The starting design was a helical minibinder of 67 residues, modelled against the response regulatory protein Rrp-1 from an unclassified Marinomonas.

Target sequence: MKNNQKVLIIDDDKNSLQILGNFLRDEFEISCAQTGIQGIRKAELYQPDLILLDLLMPYMSGLDTLSQLKKISATKHIPILILYSDTYRKEAYLAIEKGAYDCIRKPFDYLVIETRVKNALNPPAKFNIEESKITIP

Starting binder: NEEIFNELLELLEEEEFEEFVDKYLENADKLSEEALDYLIDAFDREIEEYERRYGPEAREEARRRRR

A model of the two together, with the target as the first chain:
């Protein structure tokens, strides 16, 4: 279907990009970036519906990349899922405080990635939605 | 701005990749779309060449530095 949602994957590890792409390309339009600044640029130009962002990258970390994406008007609305290793758990929690939608611990399998991506793209309606009661603010 | 563009290229030549990122982000709004695309492409190529010269441990060391 040509209306597939777009996912940008930012990770410097080519094997990780291939694995994640293989998990998702049947359902989503995939774009990849191997550095934080390339990822930011592609997010601005490509306008993905969701970003998978690895925390541990050379030269520009995932946290710095997240911070920049949340500052830029064109990209700050895009849900960002953080991929992290257990060694960097504290940084993953900090990413949530900085506006990441979710964090996914490595290693992961297809089902975990697919479920988290789909949840972020189609979040369930809140049971107690204060914003919908005052959507005319 | 041509001066900012040339300073960024000089940082790549000097293999100051983290400083390049900082200066790029600080000045991106002052550069044309063409300049931004060129600089990112140059950055990617210079990192690839650097890692070819110094081996895979260069990439791992840069990851450990965390920014």
């Amino acid at each position: 279907m040509k209306n597939n949602q777009k996912v940008l994957i930012i990770d410097d590890d080519k094997n990780s990009l291939q694995i994640l792409g293989n998990f998702l390309r049947d359902e989503f339009e995939i774009s990849c970036a191997q550095t934080g600044i390339q990822g930011i640029r592609k997010a601005e130009l490509y306008q993905p519906d969701l970003i998978l962002l690895d925390l541990l990258m050379p030269y520009m970390s995932g946290l710095d990349t997240l911070s920049q994406l949340k500052k830029i008007s064109a990209t700050k609305h895009i849900p960002i899922l953080i991929l992290y290793s257990d060694t960097y758990r504290k940084e993953a929690y900090l990413a949530i405080e900085k506006g990441a939608y979710d964090c996914i611990r490595k290693p992961f399998d297809y089902l975990v990635i697919e479920t988290r991506v789909k949840n972020a793209l189609n979040p369930p309606a809140k049971f107690n939605i204060e914003e919908s009661k005052i959507t005319i603010p | 701005n041509e001066e900012i563009f040339n300073e960024l290229l000089e940082l790549l030549e000097e293999e100051e990749f983290e400083e390049f990122v900082d200066k790029y982000l600080e000045n991106a709004d002052k550069l044309s779309e063409e300049a931004l695309d060129y600089l990112i492409d140059a950055f990617d190529r210079e990192i690839e060449e650097y890692e070819r010269r110094y081996g895979p441990e260069a990439r791992e060391e840069a990851r450990r530095r965390r920014r």

The binder's second helix lay against the target's Ile37, Tyr59 and Met60. Its third helix ran from target Arg41 across to Tyr59, and its fourth met target Asp12 and the loop from Leu56 to Tyr59. All structures and effects described here are computed predictions, plausible but never checked by experiment. Each mutant was made from the baseline, the best design up to that point.

## Mutant 1: position 63

Binder Arg63, which formed a salt bridge with target Asp12 and rested on Leu56, Met57 and Pro58, was changed to Lys. This was predicted to improve binding and became the baseline. Lysine kept the same partners, so the contacts don't explain the gain, though its slimmer tip may have fitted more easily.

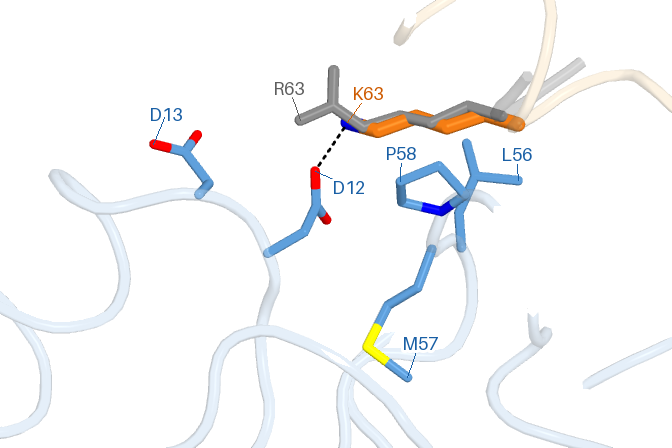
Arg63 to Lys near target Asp12 and Leu56 to Pro58, with the old side chain gray, the new one orange and target residues blue. Throughout, dashed lines are the polar contacts of just the one model drawn; some don't hold up in repeat predictions, and the text doesn't count them.

## Mutant 2: positions 25 and 63

Leu25 to Gly removed a side chain touching target Met60 and Gln68, while Lys63 to Tyr replaced a partner of target Asp12. The pair ranked far lower, and the model could not place the binder reliably. Lost packing, lost charge or glycine's weakening of the helix could each have contributed.

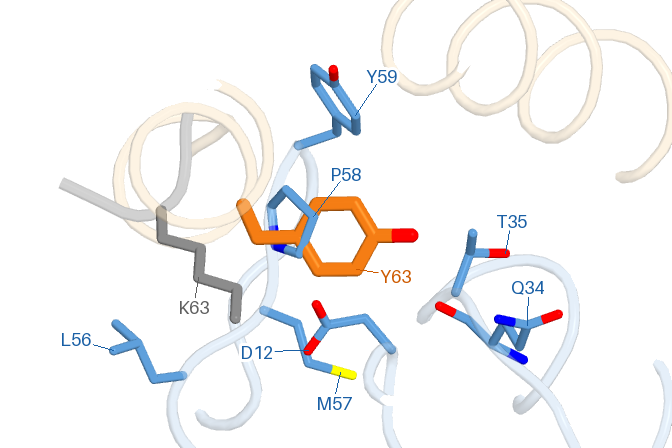
Lys63 to Tyr, overlaid on the earlier design's pose, near target Asp12 and Leu56 to Tyr59.

## Mutant 3: position 36

Leu36, lying against target Arg41, became Ile. Predicted binding was essentially unchanged, and the baseline stayed. Isoleucine made the same contact, suggesting that either branching pattern could cover the arginine's hydrocarbon stem.

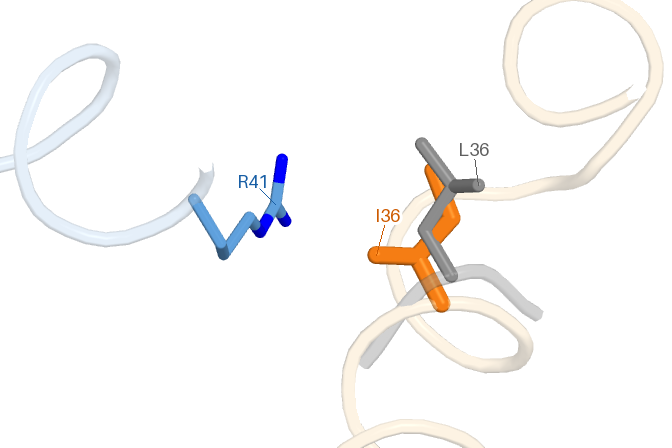
Leu36 to Ile beside target Arg41.

## Mutant 4: position 47

Ile47 to Thr altered a third-helix residue resting on target Tyr59. It ranked about level and was not kept. Threonine still touched the tyrosine, and binder Val21 now did too, perhaps making up for the smaller side chain.

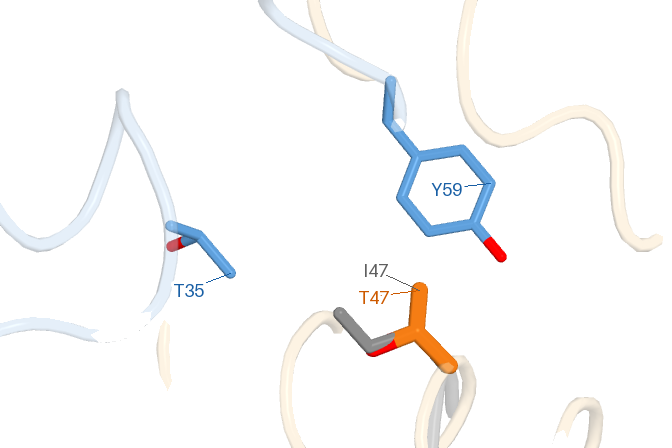
Ile47 to Thr with target Thr35 and Tyr59.

## Mutant 5: positions 25, 37 and 65

This combined Leu25 to Phe, Asp37 to Glu and Arg65 to Asp. The old residues had, respectively, touched target Met60 and Gln68, paired with Arg41, and grazed Tyr59. The mutant was predicted to bind more weakly.

Phe25 additionally reached target Ile37 and Ile40, Glu37 kept the salt bridge, and Asp65 made no lasting contact. However, binder Val21, Leu36 and Asp44 lost contacts, so the bulkier residues may have disturbed the fit nearby.

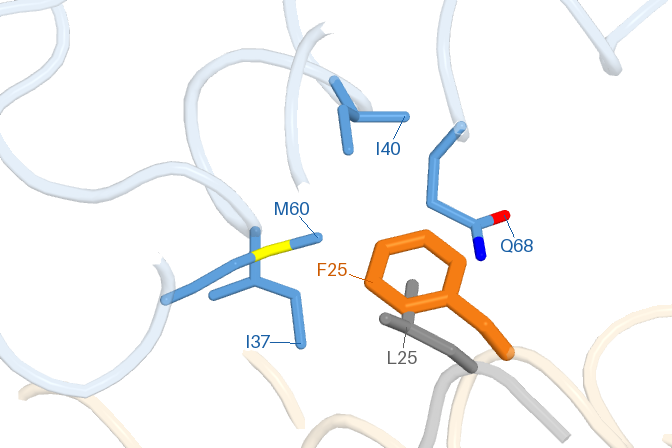
Leu25 to Phe among target Ile37, Ile40, Met60 and Gln68.

## Mutant 6: position 25

Leu25, on target Met60 and Gln68, was shortened to Val. The mutation was computed to be neutral, leaving the baseline in place. Valine kept Gln68 but lost Met60, while binder Val21 picked up target Tyr59. Leucine's full reach was apparently dispensable.

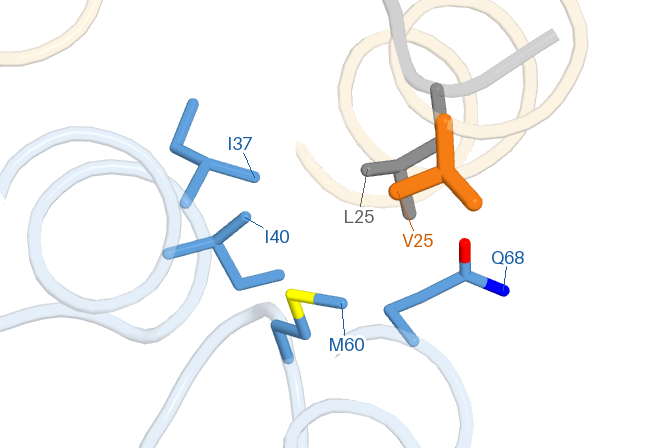
Leu25 to Val facing target Ile37, Ile40, Met60 and Gln68.

## Mutant 7: positions 24 and 25

Tyr24 to Trp enlarged the ring on target Ile37, and Leu25 to Ile reshaped the residue on Met60 and Gln68. Together they were predicted to impair binding. Both kept their partners, so the contacts offer no explanation. Since valine was tolerated at 25, tryptophan's bulk is a reasonable but unproven suspect.

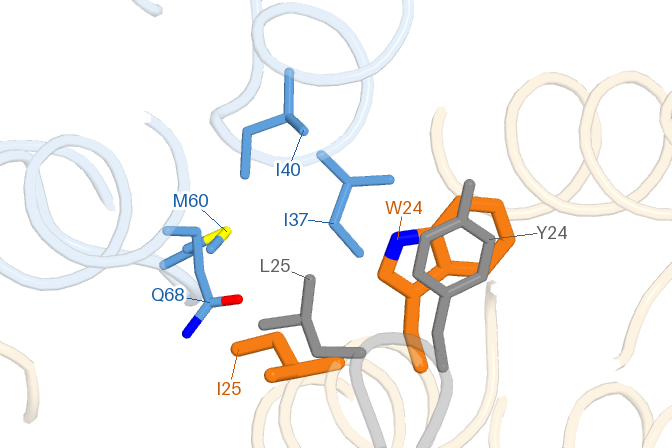
Tyr24 to Trp and Leu25 to Ile near target Ile37, Ile40, Met60 and Gln68.

## Mutant 8: positions 18, 20 and 43

The mutations were Glu18 to Gly, Phe20 to Leu and Phe43 to Ala. Glu18 had touched target Tyr59, Phe20 had touched Ile37, and Phe43 had spanned Thr35, Ile37 and Tyr59. The set was computed to be strongly unfavorable.

Gly18 and Leu20 had no stable contact, and Ala43 retained only Ile37. The binder shifted, its Tyr24 moving to target Met60 and Gln68 and its Glu33 losing the Arg41 salt bridge. Removing both rings probably hollowed out the hydrophobic center, though the glycine may also have mattered.

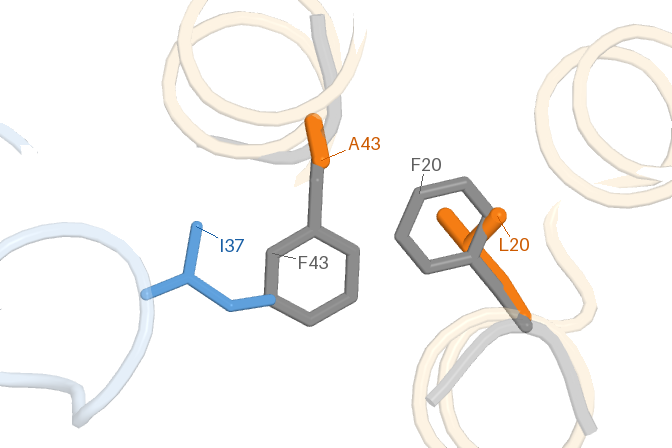
Phe43 to Ala and Phe20 to Leu around target Ile37, with the old binder overlaid on the new pose.

## Mutant 9: positions 24, 47 and 48

Tyr24 to Ile and Ile47 to Val trimmed residues on target Ile37 and Tyr59, and Glu48 to Gly removed one that brushed Lys14. This mutant ranked much lower. Ile24 and Val47 kept their partners, while Gly48 had none. With threonine already tolerated at 47, the likelier causes were the lost ring, the lost charge or a glycine within the helix.

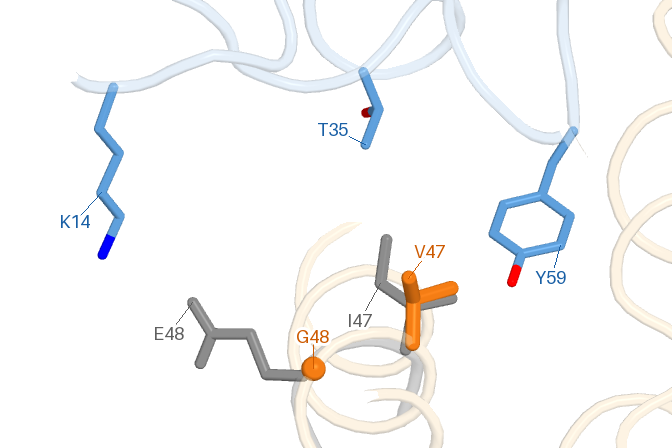
Ile47 to Val and Glu48 to Gly with target Lys14, Thr35 and Tyr59.

## Mutant 10: positions 40 and 44

Binder Ile40, packed against target Ile37, Gln38 and Arg41, became Ser, and Asp44, hydrogen-bonded to Gln38, became Met. The mutant was predicted to bind more tightly and took over as the baseline.

Ser40 only skimmed the old partners, Met44 lay against target Gln34, and binder Val21 gained Tyr59. Replacing an acid that is costly to bury may have helped, but the two mutations were not separated here.

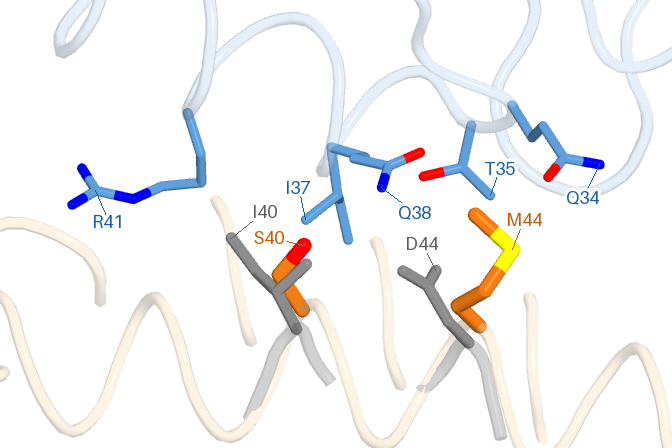
Ile40 to Ser and Asp44 to Met along target Gln34, Thr35, Ile37, Gln38 and Arg41.

## Mutant 11: positions 36, 44 and 63

Leu36 to Asp, Met44 to Thr and Lys63 to Tyr changed residues contacting target Arg41, Gln34 and Asp12, respectively. They were predicted to impair binding severely.

Asp36 paired with Arg41 but sat near the target's like-charged Glu44. Thr44 hydrogen-bonded to target Thr35, and Tyr63 had a hydrogen bond to Asp12 in place of the salt bridge. Binder Phe43 also lost target Tyr59. The new polar bonds presumably could not offset the repulsion and lost interactions.

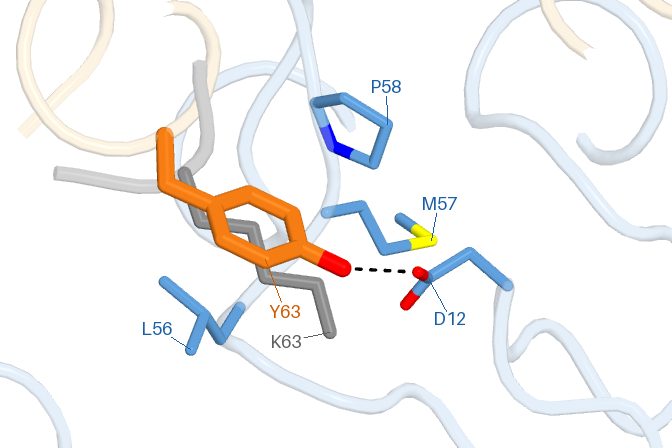
Lys63 to Tyr beside target Asp12, Leu56, Met57 and Pro58.

## Mutant 12: position 67

The terminal Arg67, without a consistent target contact in the baseline, became Leu. Predicted binding hardly moved, and the mutation was dropped. Leucine reached target Leu56 and Tyr88, but binder Val21 lost target Ile37 and binder Arg59 lost its hydrogen bond to the Asp12 backbone, possibly cancelling any benefit.

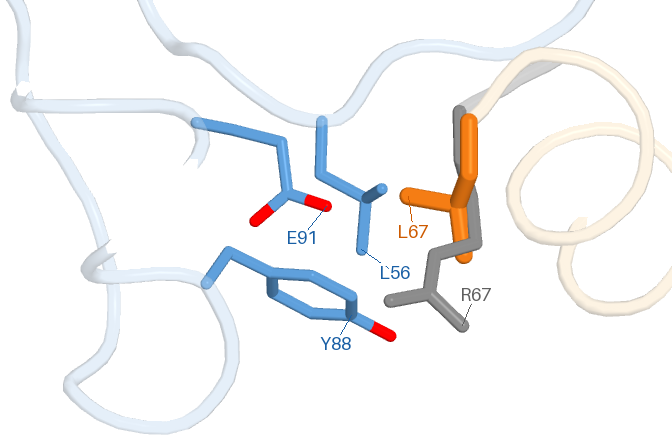
Arg67 to Leu near target Leu56, Tyr88 and Glu91.

## Mutant 13: positions 48, 59 and 63

Glu48 to Asn altered a residue grazing target Lys14 and Gln34, while Arg59 to Tyr and Lys63 to Arg changed the basic residues paired with Asp12. The mutant was predicted to bind far more weakly.

Asn48 made no steady contact, and the binder's new tyrosine hydrogen-bonded to Asp12 without a charge pair. Arg63 kept its salt bridge and target Pro58 but missed Leu56 and Met57, and binder Ala62 lost Pro58. The fourth helix probably sat less securely.

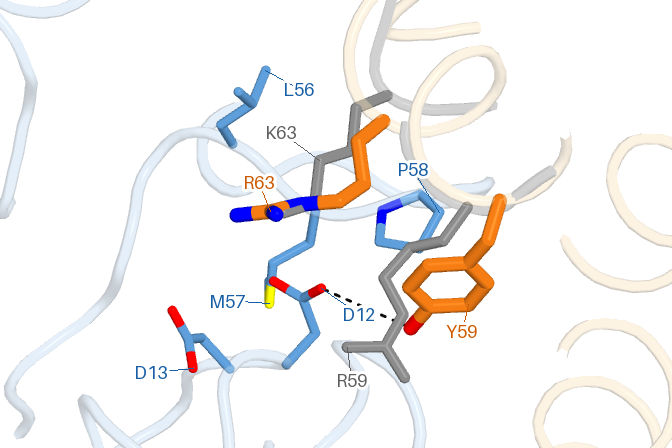
Lys63 to Arg and Arg59 to Tyr around target Asp12, Asp13 and Leu56 to Pro58.

## Mutant 14: positions 18 and 25

Glu18, on target Tyr59, became Val, and Leu25, on Met60 and Gln68, became Ala. The combination ranked lower. Val18 held Tyr59, while Ala25 kept only Gln68. Valine at 25 had lost Met60 harmlessly, so that loss alone is a poor explanation. Alanine may have been too small, or Val18 ill-suited to the helix.

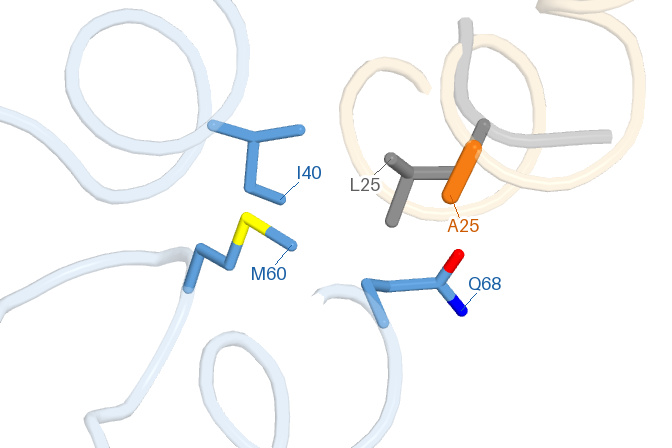
Leu25 to Ala opposite target Ile40, Met60 and Gln68.

## Mutant 15: position 44

Met44, resting on target Gln34, was changed to Glu. This was computed to be unfavorable. Glutamate turned to target Thr35 and Gln38, hydrogen-bonding to Thr35, while binder Phe43 lost target Tyr59. Threonine had shown the same pattern, suggesting that a polar group here paid poorly compared with nonpolar contact on Gln34.

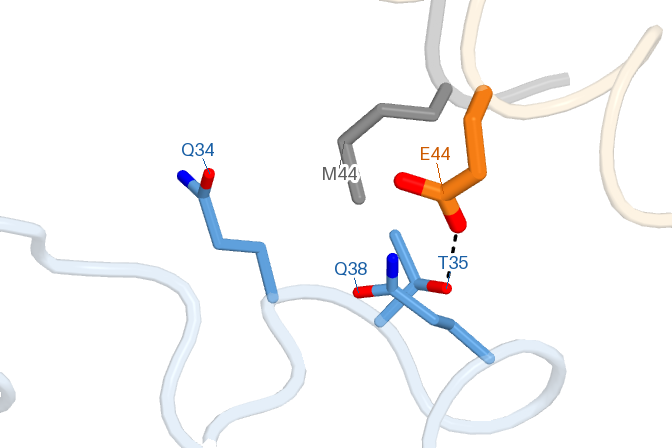
Met44 to Glu near target Gln34, Thr35 and Gln38.

## Mutant 16: positions 33, 40 and 44

Glu33 to Asp shortened a partner of target Arg41, Ser40 to Val enlarged a residue in loose contact with Ile37, Gln38 and Arg41, and Met44 to Leu replaced the one on Gln34. The trio was predicted to improve binding and became the baseline.

Asp33 kept the salt bridge, Val40 packed against target Ile37 and Gln38, and Leu44 stayed on Gln34. Better filling may explain the gain, although binder Phe20 and Val21 lost target Ile37 and no mutation was tested alone.

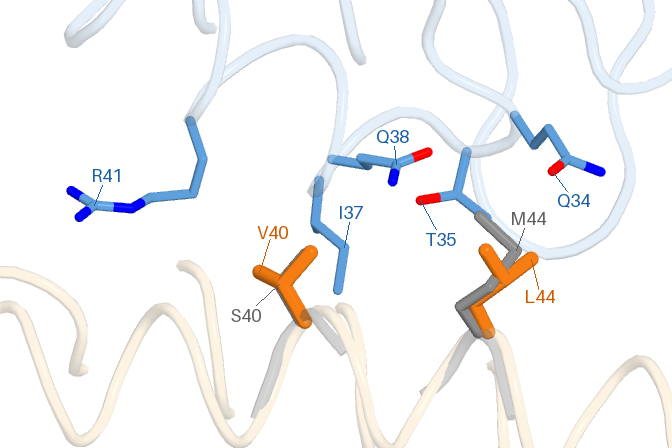
Met44 to Leu and Ser40 to Val against target Gln34, Thr35, Ile37, Gln38 and Arg41.

## The resulting design

Mutant 16 was the best overall, with a confidently modelled interface, and ranked far higher than the start. Relative to that start, it carried Glu33 to Asp, Ile40 to Val, Asp44 to Leu and Arg63 to Lys.

Final binder: NEEIFNELLELLEEEEFEEFVDKYLENADKLSDEALDYLVDAFLREIEEYERRYGPEAREEAKRRRR

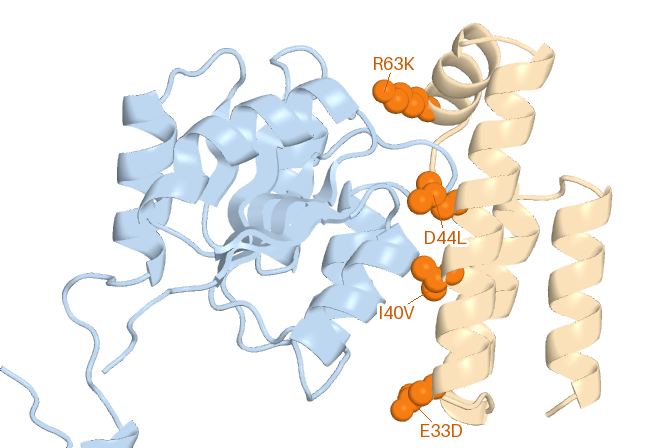
The final complex, with the target pale blue, the binder pale orange and side chains differing from the start as orange spheres.

The predictions favored a hydrophobic center over target Ile37, Tyr59 and Met60, with aromatic binder residues at 24 and 43, aliphatic ones at 21 and 25, and a compact valine at 40. Binder position 44 did best with Met or Leu against target Gln34. Around this center, the best design matched charges: Asp33 and Asp37 to target Arg41, Glu48 to target Lys14, and Arg59 and Lys63 to target Asp12. Positions 36, 47 and 67 tolerated the single swaps tried.

The predictions argued against glutamate at 44 and preferred lysine to arginine at 63. Less certainly, since these came only in combinations, they disfavored glycine in the interface helices, shrinking the central rings, bulky additions at 24 or 25, an acid at 36, and tyrosine in place of either basic residue facing target Asp12.